# Fitting a nanobody to an XRE family transcriptional regulator

The site on this XRE family transcriptional regulator posed a problem of mixed chemistry. Its helices displayed aromatic and aliphatic side chains beside an aspartate and an asparagine, so a binder had to cover greasy surface while still giving those polar groups hydrogen-bond partners. All structures and outcomes here were model predictions, and experiments might show different effects on binding.

Target sequence: MQKLTKKQKLRKQELKPKTKLRKERKKHELTTVFMADLIGLKDRRQYEQKESGKAPFHDYEISIISNYFHKTESELFF

Starting nanobody: QVQLVESGGGLVQVGGSLRLSCVVSGSISPNAALGWYRQAPGKRREMVADILGGGLTKYAGSVKGRFTISRDNAKKTSYLQMNNVKPEDTGVYYCRLVSIRDYWGQGTQVTVSS

The two are predicted to dock like this:
């Protein structure tokens, strides 16, 4: 059993599924391929990992998504 | 400074066609998402079409099949081809660029007459 680093423990505790974002995306009938393209990701699976809380969004990705939907970062990510 | 300048608006007969252009100037990524929005008098500004840096497009249901968005990255220009226009297409059309900042043009008027 591999011991988690302090960083890994913090991510596991605090990096959560972005359920508000997923709801907003589905309301607009957008695919994860569309979202990946919007923030410059090559692969929809990279976006899916971020939306499900398995990987973090970068600050510029948060800004672009927030602007696209006309919603605050709090309304979508927190 | 980034500026967006729309052109091509005007009067068009019902069933006719019109092509809008939006030229982007300034220091920005040429691959930023571009869009067209519109606002009729007394109504909220609504999305018409988006075209992303990778080429994916999205259309409002009310314009799907009639309008086509395209882009020419060499000219830093977005186009909205409006075919088979209807009275409800009347409004001010705004070009939009979505980046870490949100940029809008001043708008161009489209009026559909019978």
């Amino acid at each position: 059993m591999q011991k988690l680093t302090k960083k890994q423990k913090l991510r596991k505790q605090e990096l959560k599924p972005k359920t508000k974002l997923r709801k907003e995306r589905k309301k607009h009938e957008l695919t994860t391929v569309f979202m990946a393209d919007l923030i410059g990701l090559k692969d929809r699976r990279q976006y899916e990992q971020k939306e499900s809380g398995k990987a973090p969004f970068h600050d510029y990705e948060i800004s672009i998504i927030s602007n696209y939907f006309h919603k605050t970062e709090s309304e979508l990510f927190f | 400074q980034v500026q967006l300048v729309e052109s091509g608006g005007g009067l068009v007969q019902v069933g006719g066609s019109l092509r809008l252009s939006c030229v982007v100037s300034g220091s920005i990524s040429p691959n930023a998402a571009l869009g067209w929005y519109r606002q009729a008098p007394g109504k909220r500004r609504e999305m018409v079409a988006d075209i992303l840096g990778g080429g994916l497009t999205k259309y409002a249901g009310s314009v799907k099949g009639r309008f086509t968005i395209s882009r020419d990255n060499a000219k830093k220009t977005s186009y909205l081809q409006m075919n088979n226009v209807k009275p409800e297409d009347t409004g001010v059309y705004y070009c939009r660029l979505v980046s870490i900042r949100d940029y809008w043009g001043q708008g161009t008027q489209v009026t559909v007459s019978s």

Residues are numbered sequentially along each chain, not by an antibody scheme. At the start, the nanobody's CDR2 lay against target Phe34 and Asp37, and its CDR3 against target Asn67 and Tyr68. Every swap was made in the nanobody, each variant building on the current lead.

## R101Y

Binder Arg101, in CDR3, only grazed target Asn67. With tyrosine there, the variant ranked about level with the starting design, which remained the current lead. The ring also just brushed Asn67, suggesting that neither side chain contributed much.

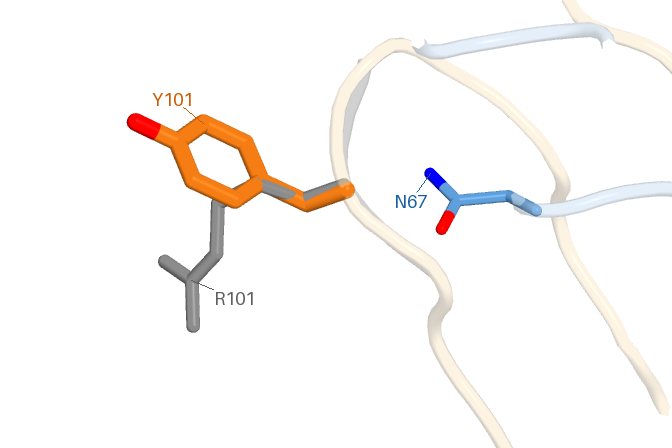
R101Y beside target Asn67, with the old side chain in gray, the new one in orange and target residues in blue. Each close-up shows one of several predicted models, with close polar atoms joined by dashes; only those that persist from model to model count as bonds in the text.

## D50E and S99I

Binder Asp50 in CDR2 lay against target Tyr68 and hydrogen-bonded to it, while the backbone of Ser99 in CDR3 bonded to target Asn67. The variant came out far behind in the prediction and could not be placed reliably. A longer acid may have overshot the tyrosine, or isoleucine may have crowded CDR3.

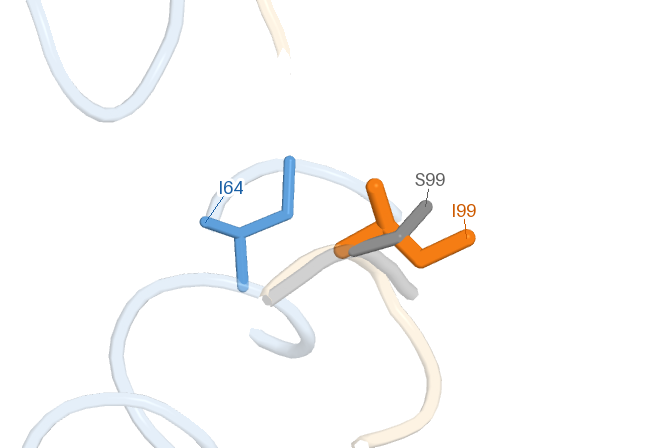
S99I near target Ile64, with the variant overlaid on the earlier pose.

## T57M and V98L

Binder Thr57 made glancing contact with target Phe34, whereas binder Val98 rested on target Asn67 and Tyr68. Enlarging both ranked far lower and left the binding mode uncertain. Leucine may have been too large for the valine's space, though methionine could also have been responsible.

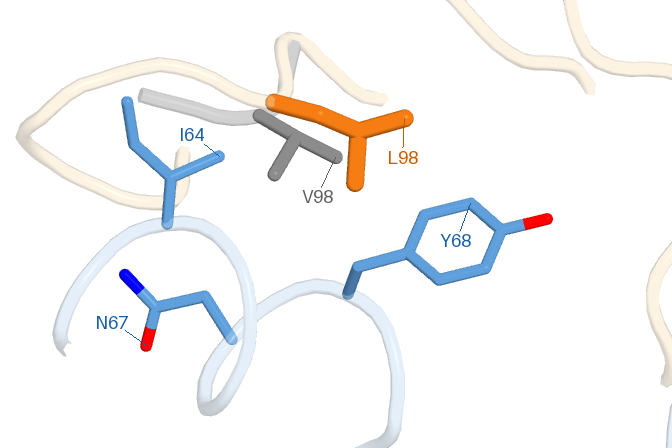
V98L overlaid on the earlier pose, with target Ile64, Asn67 and Tyr68.

## G54E and R101Q

In CDR2, Gly54 made a backbone hydrogen bond to target Asp37; binder Arg101 sat at the fringe of target Asn67. This pair ranked lower than the current lead. Glu54 kept the bond and leaned on Asp37, and Gln101 stayed peripheral. Two neighboring carboxylates offered a plausible explanation, although neither swap was tested alone.

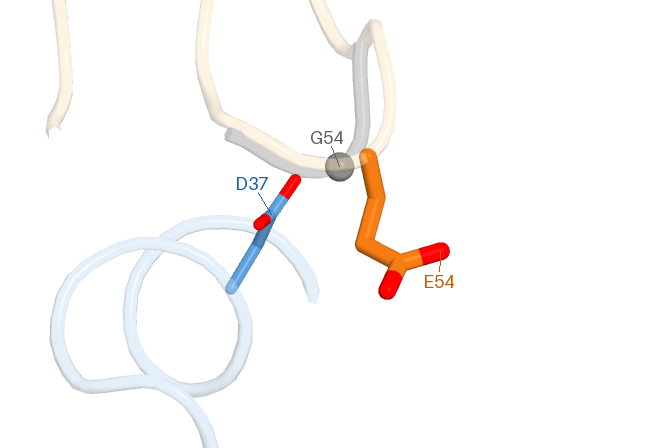
G54E beside target Asp37.

## L56A and R101Y

Binder Leu56 in CDR2 covered target Val33, Phe34 and Asp37. It was cut back to alanine, while tyrosine again replaced the outlying Arg101. The variant came out ahead and became the current lead, carrying both swaps forward.

Ala56 gave up Val33 but kept the other two contacts, and both its backbone and that of binder Gly55 now hydrogen-bonded to target Asp37. Since R101Y alone had changed little, L56A was the likelier cause. A smaller side chain may have let the loop settle around the carboxylate, a good acceptor for backbone NH groups.

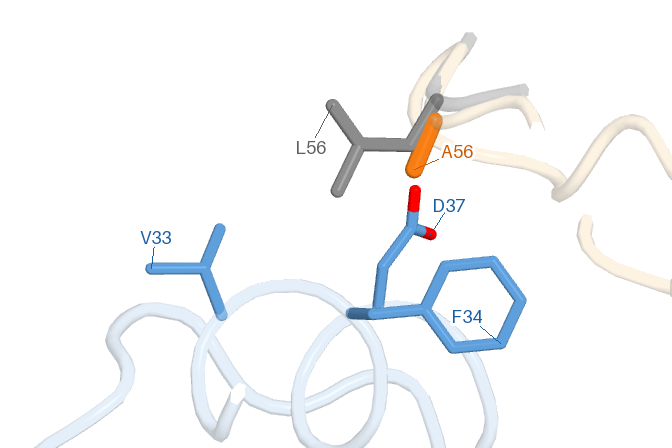
L56A with target Val33, Phe34 and Asp37.

## G53S and G54N

Binder Gly53 skimmed target Asp37, and Gly54 bonded to it through the main chain. Giving both glycines side chains put the variant far behind, with no dependable pose. Glycine allows backbone angles that other residues resist, and this turn may have needed that freedom in at least one place.

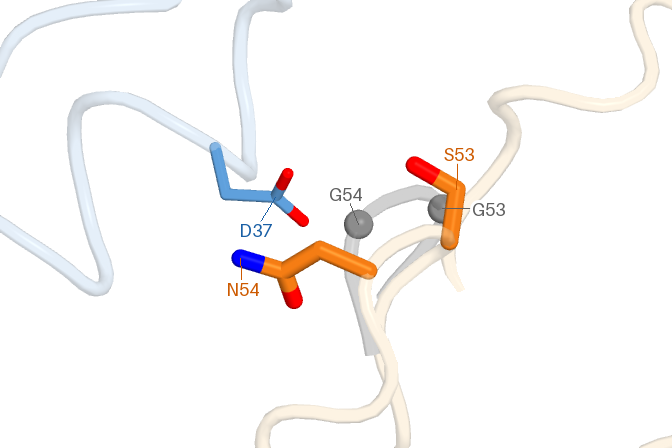
G53S and G54N beside target Asp37.

## G55D and R96I

The backbone of binder Gly55 bonded to target Asp37, while Arg96 in CDR3 hydrogen-bonded to the target's His70 and Asn67 backbone. The prediction ranked this variant far lower and found no convincing placement. Either swap could explain that: aspartate brought negative charge toward Asp37, and isoleucine had no side-chain donors to replace arginine's.

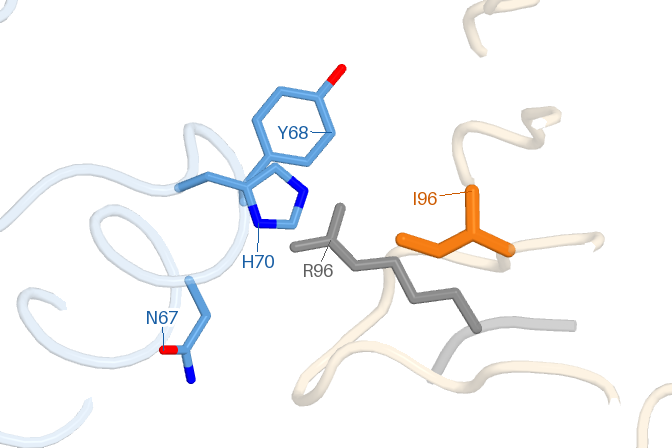
R96I with target Asn67, Tyr68 and His70.

## L52P and I100V

Leu52 in CDR2 lay across target Phe34, Asp37 and Leu38. Ile100 in CDR3 touched target Tyr60 and Ser63, and its backbone bonded to Asn67. The double swap fell far behind, its docking unresolved. Proline may have distorted CDR2, and the shorter valine may have given up useful packing.

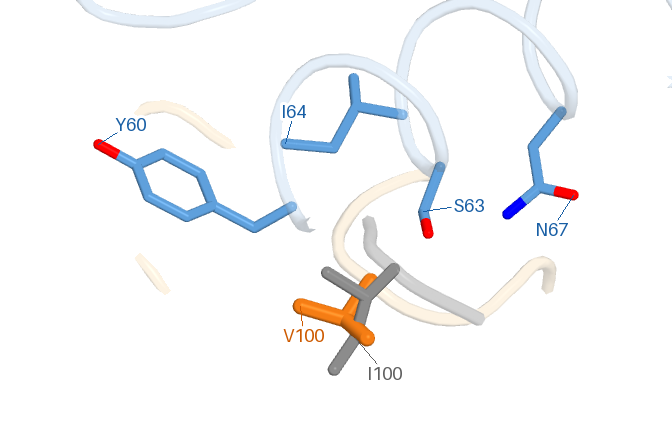
I100V overlaid on the earlier pose, with target Tyr60, Ser63, Ile64 and Asn67.

## G54F

Binder Gly54 offered only its backbone bond to target Asp37. Phenylalanine ranked higher, and the swap joined the current lead.

The bond survived, and Phe54 packed against target Asp37 and the adjoining loop of Gly40, Leu41 and Lys42. Binder Gly53 gained its own backbone bond to Asp37, binder Asp50 reached target Phe34, and binder Lys58 moved its hydrogen bond from the backbone of target His28 to that of Glu29. The ring probably helped by covering more surface without placing charge beside the aspartate.

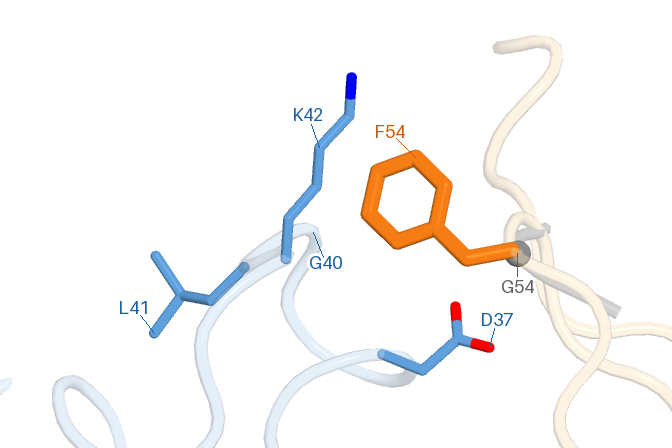
G54F with target Asp37, Gly40, Leu41 and Lys42.

## R96K

Binder Arg96 now hydrogen-bonded to target His70 and the backbones of Asn67 and Tyr68, and also rested against Tyr68. Lysine came out behind in the prediction. It held no stable target contact, binder Asp50 lost its packing against target Phe34 and Tyr68, and binder Lys58 switched back to target His28. Positive charge alone seemed insufficient, probably because arginine's broad guanidinium group could bridge several acceptors at once.

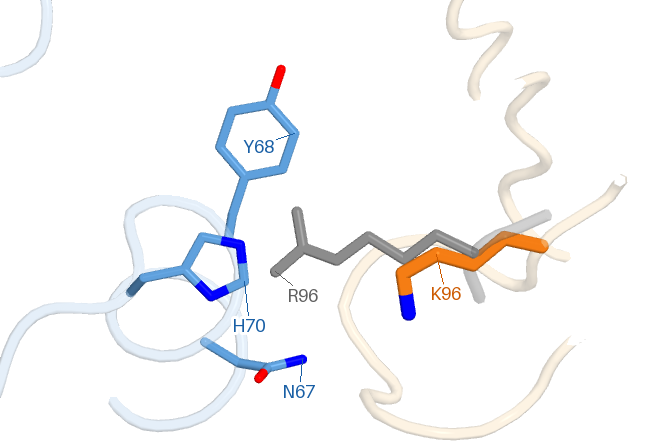
R96K with target Asn67, Tyr68 and His70.

## D50S and G53Q

Binder Asp50 touched target Phe34 and hydrogen-bonded to Tyr68, while the backbone of binder Gly53 engaged target Asp37. Together these swaps ranked far lower, and no trustworthy complex emerged. Serine may have fallen short of the tyrosine, or glutamine may have strained the turn.

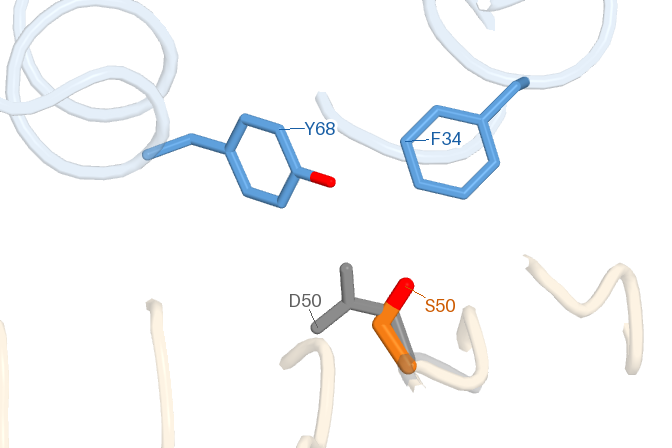
D50S overlaid on the earlier pose, with target Phe34 and Tyr68.

## L52H

Histidine replaced binder Leu52 where it met target Phe34, Asp37 and Leu38. This single swap left the variant far behind, without a well-defined pose. A rigid, polar ring was probably a poor match for this close and largely hydrophobic spot.

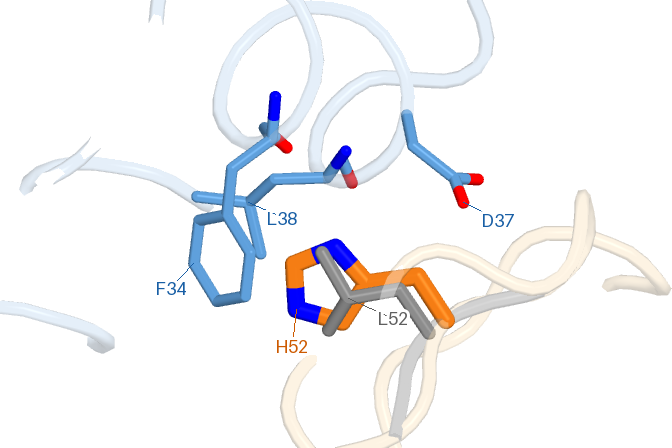
L52H with target Phe34, Asp37 and Leu38.

## F54P and I100L

Binder Phe54 engaged target Asp37 and the neighboring loop; binder Ile100 contacted target Tyr60, Ser63 and Asn67. The variant ranked lower, and it docked differently. Pro54 now met target Tyr68, while Leu100 lay against target Asp59 and Ser63, bonding to the latter through its backbone. Proline has no backbone NH to offer Asp37, which may have encouraged the rearrangement, though leucine's share was unknown.

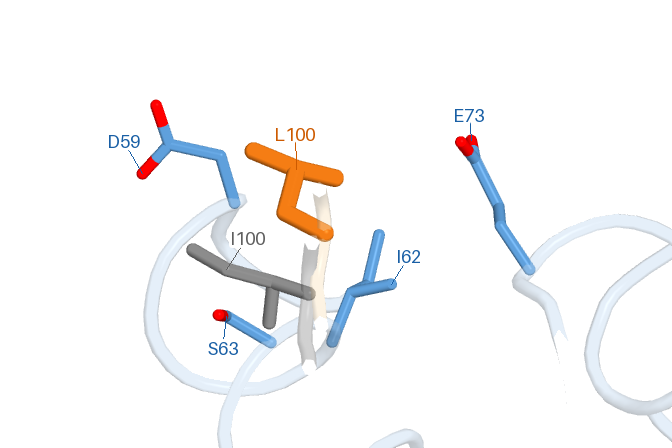
I100L with target Asp59, Ile62, Ser63 and Glu73, the previous binder overlaid on the variant's pose.

## F54P and S99Q

Proline again replaced binder Phe54 at target Asp37, this time with glutamine for binder Ser99, whose backbone bonded to target Asn67. The pair came out far behind, and its position on the target was uncertain. The swaps may have disturbed the backbone bonds of both loops at once.

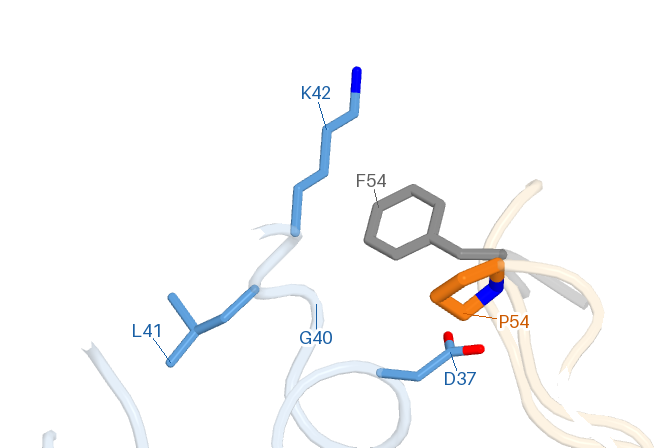
F54P overlaid on the earlier pose, with target Asp37, Gly40, Leu41 and Lys42.

## D50S and L52F

Between them, binder Asp50 and Leu52 covered target Phe34, Asp37, Leu38 and Tyr68. With serine and phenylalanine, the design ranked far lower and lacked a reliable pose. Losing the acid's hydrogen bond to Tyr68 and crowding the interface with a ring were both plausible causes.

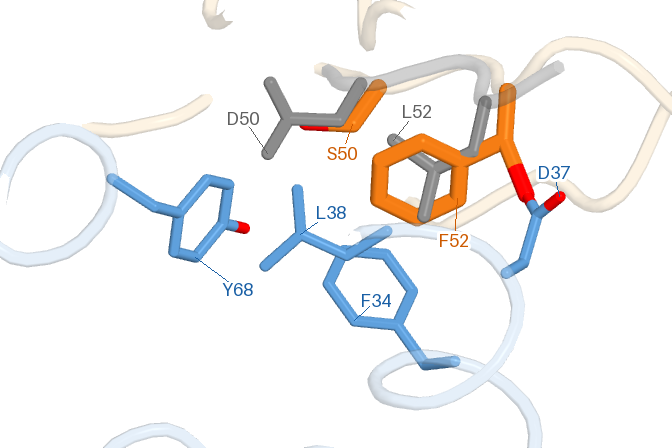
D50S and L52F with target Phe34, Asp37, Leu38 and Tyr68.

## L52G and K58E

Binder Leu52 sat on target Phe34, Asp37 and Leu38, and binder Lys58 lay along target Leu30 and Phe34, bonding to the Glu29 backbone. The prediction put this variant far behind and settled on no clear arrangement. Reversing the charge near Glu29 may have caused repulsion, while another glycine may have loosened CDR2.

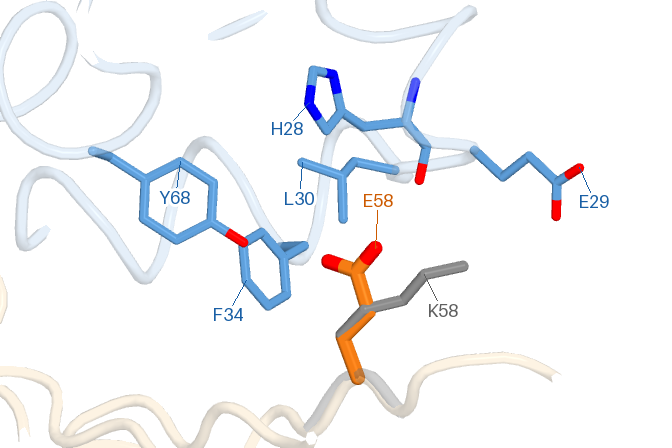
K58E overlaid on the earlier pose, with target His28, Glu29, Leu30, Phe34 and Tyr68.

## S99F and Y101L

Binder Ser99 made a backbone bond to target Asn67, which binder Tyr101 scarcely reached. This combination ranked far lower. The nanobody shifted, with Phe99 against target Leu38 and Tyr68, Leu101 making no lasting contact, and binder Asp50 losing its hold on target Phe34 and Tyr68. The new ring may have won its packing at the expense of that anchor.

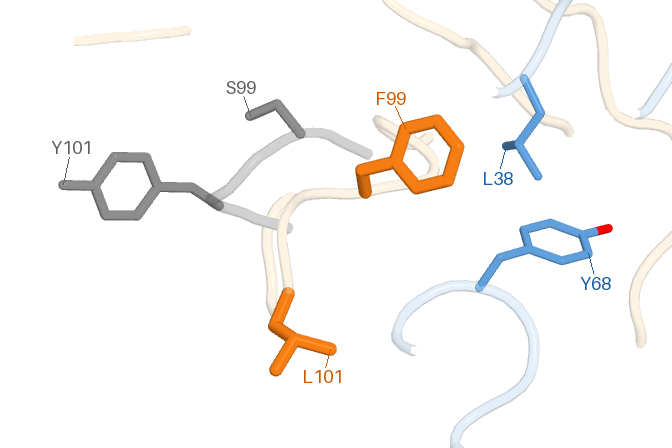
S99F and Y101L with target Leu38 and Tyr68, the previous binder overlaid on the variant's pose.

## L52A and F54G

These swaps trimmed binder Leu52, on target Phe34, Asp37 and Leu38, and removed the Phe54 ring from the target's Gly40 to Lys42 loop. The variant finished roughly even with the current lead and was not kept. Ala52 touched only Asp37, Gly54 retained its backbone bond, and binder Gly53 lost its own. Since phenylalanine had helped earlier, alanine may have offset its removal, though the contacts did not show how.

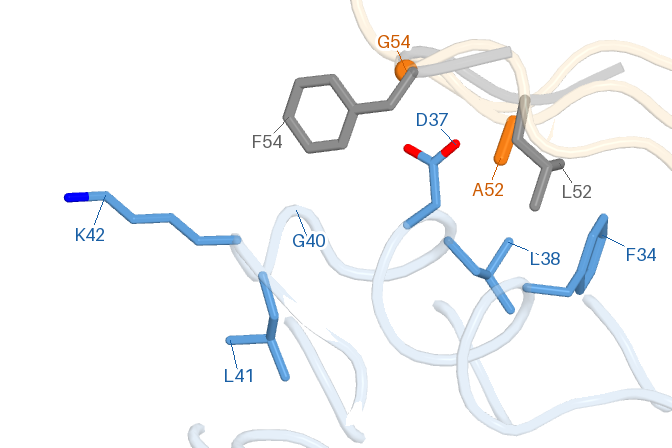
L52A and F54G with target Phe34, Asp37, Leu38, Gly40, Leu41 and Lys42.

## L52A and D102E

With Phe54 in place, binder Leu52 was again trimmed at target Phe34, Asp37 and Leu38, and Asp102 in CDR3, which rested on target Asn67, was lengthened. The variant came out ahead, and both swaps were kept.

Ala52 again touched only Asp37. Glu102 stayed on Asn67 and also reached target His70, packing against it and forming a hydrogen bond, while binder Lys58 regained its bond to the target's His28 backbone. The extra methylene probably supplied the reach to His70, but either swap could have contributed to the gain.

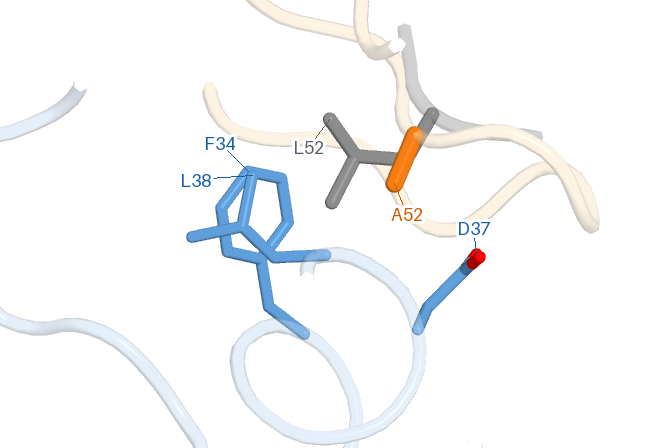
L52A with target Phe34, Asp37 and Leu38.

## The design with L52A, G54F, L56A, R101Y and D102E

That last variant was the best overall, ranking far higher than the start with a confidently predicted interface.

Final sequence: QVQLVESGGGLVQVGGSLRLSCVVSGSISPNAALGWYRQAPGKRREMVADIAGFGATKYAGSVKGRFTISRDNAKKTSYLQMNNVKPEDTGVYYCRLVSIYEYWGQGTQVTVSS

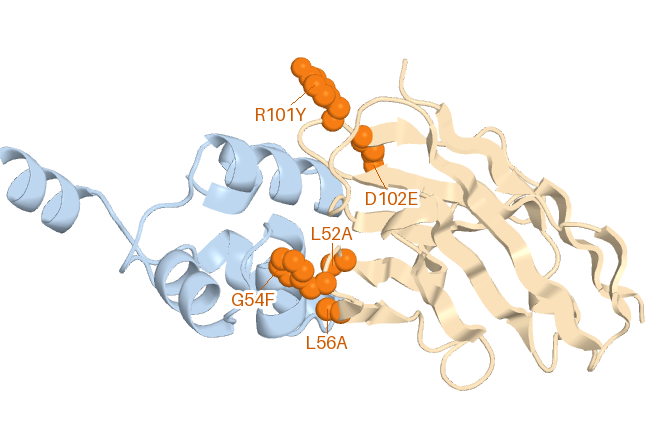
The whole final complex, with the target in pale blue, the binder in pale orange and side chains that differ from the start as orange spheres.

## What this target wants from a binder

The predictions favored a CDR2 that surrounded target Asp37 with backbone hydrogen bonds from binder positions 53 to 56. The best version had glycines at 53 and 55, alanines at 52 and 56, and a phenylalanine at 54 that reached the target's adjacent loop. Binder Asp50 hydrogen-bonded to target Tyr68, and binder Lys58 lay across target Leu30 and Phe34, ending in a salt bridge with Glu29.

In CDR3, the predictions favored arginine over lysine at 96, bridging the target's backbone and His70. Binder Val98 and Ile100 supplied packing, the backbones of Ser99 and Ile100 held target Asn67, and binder Glu102 added a bond to His70. Position 101 accepted arginine or tyrosine about equally.

The clearest swaps to avoid were L52H and R96K, each tested alone. Paired swaps argued more tentatively against proline in CDR2, acids at binder positions 54, 55 or 58, replacing Asp50 or Gly53, and extra bulk at 98 or 99. Predicted binding was best with small side chains where CDR2 lay over the target's helix, and larger ones where there was further surface or a polar partner to reach.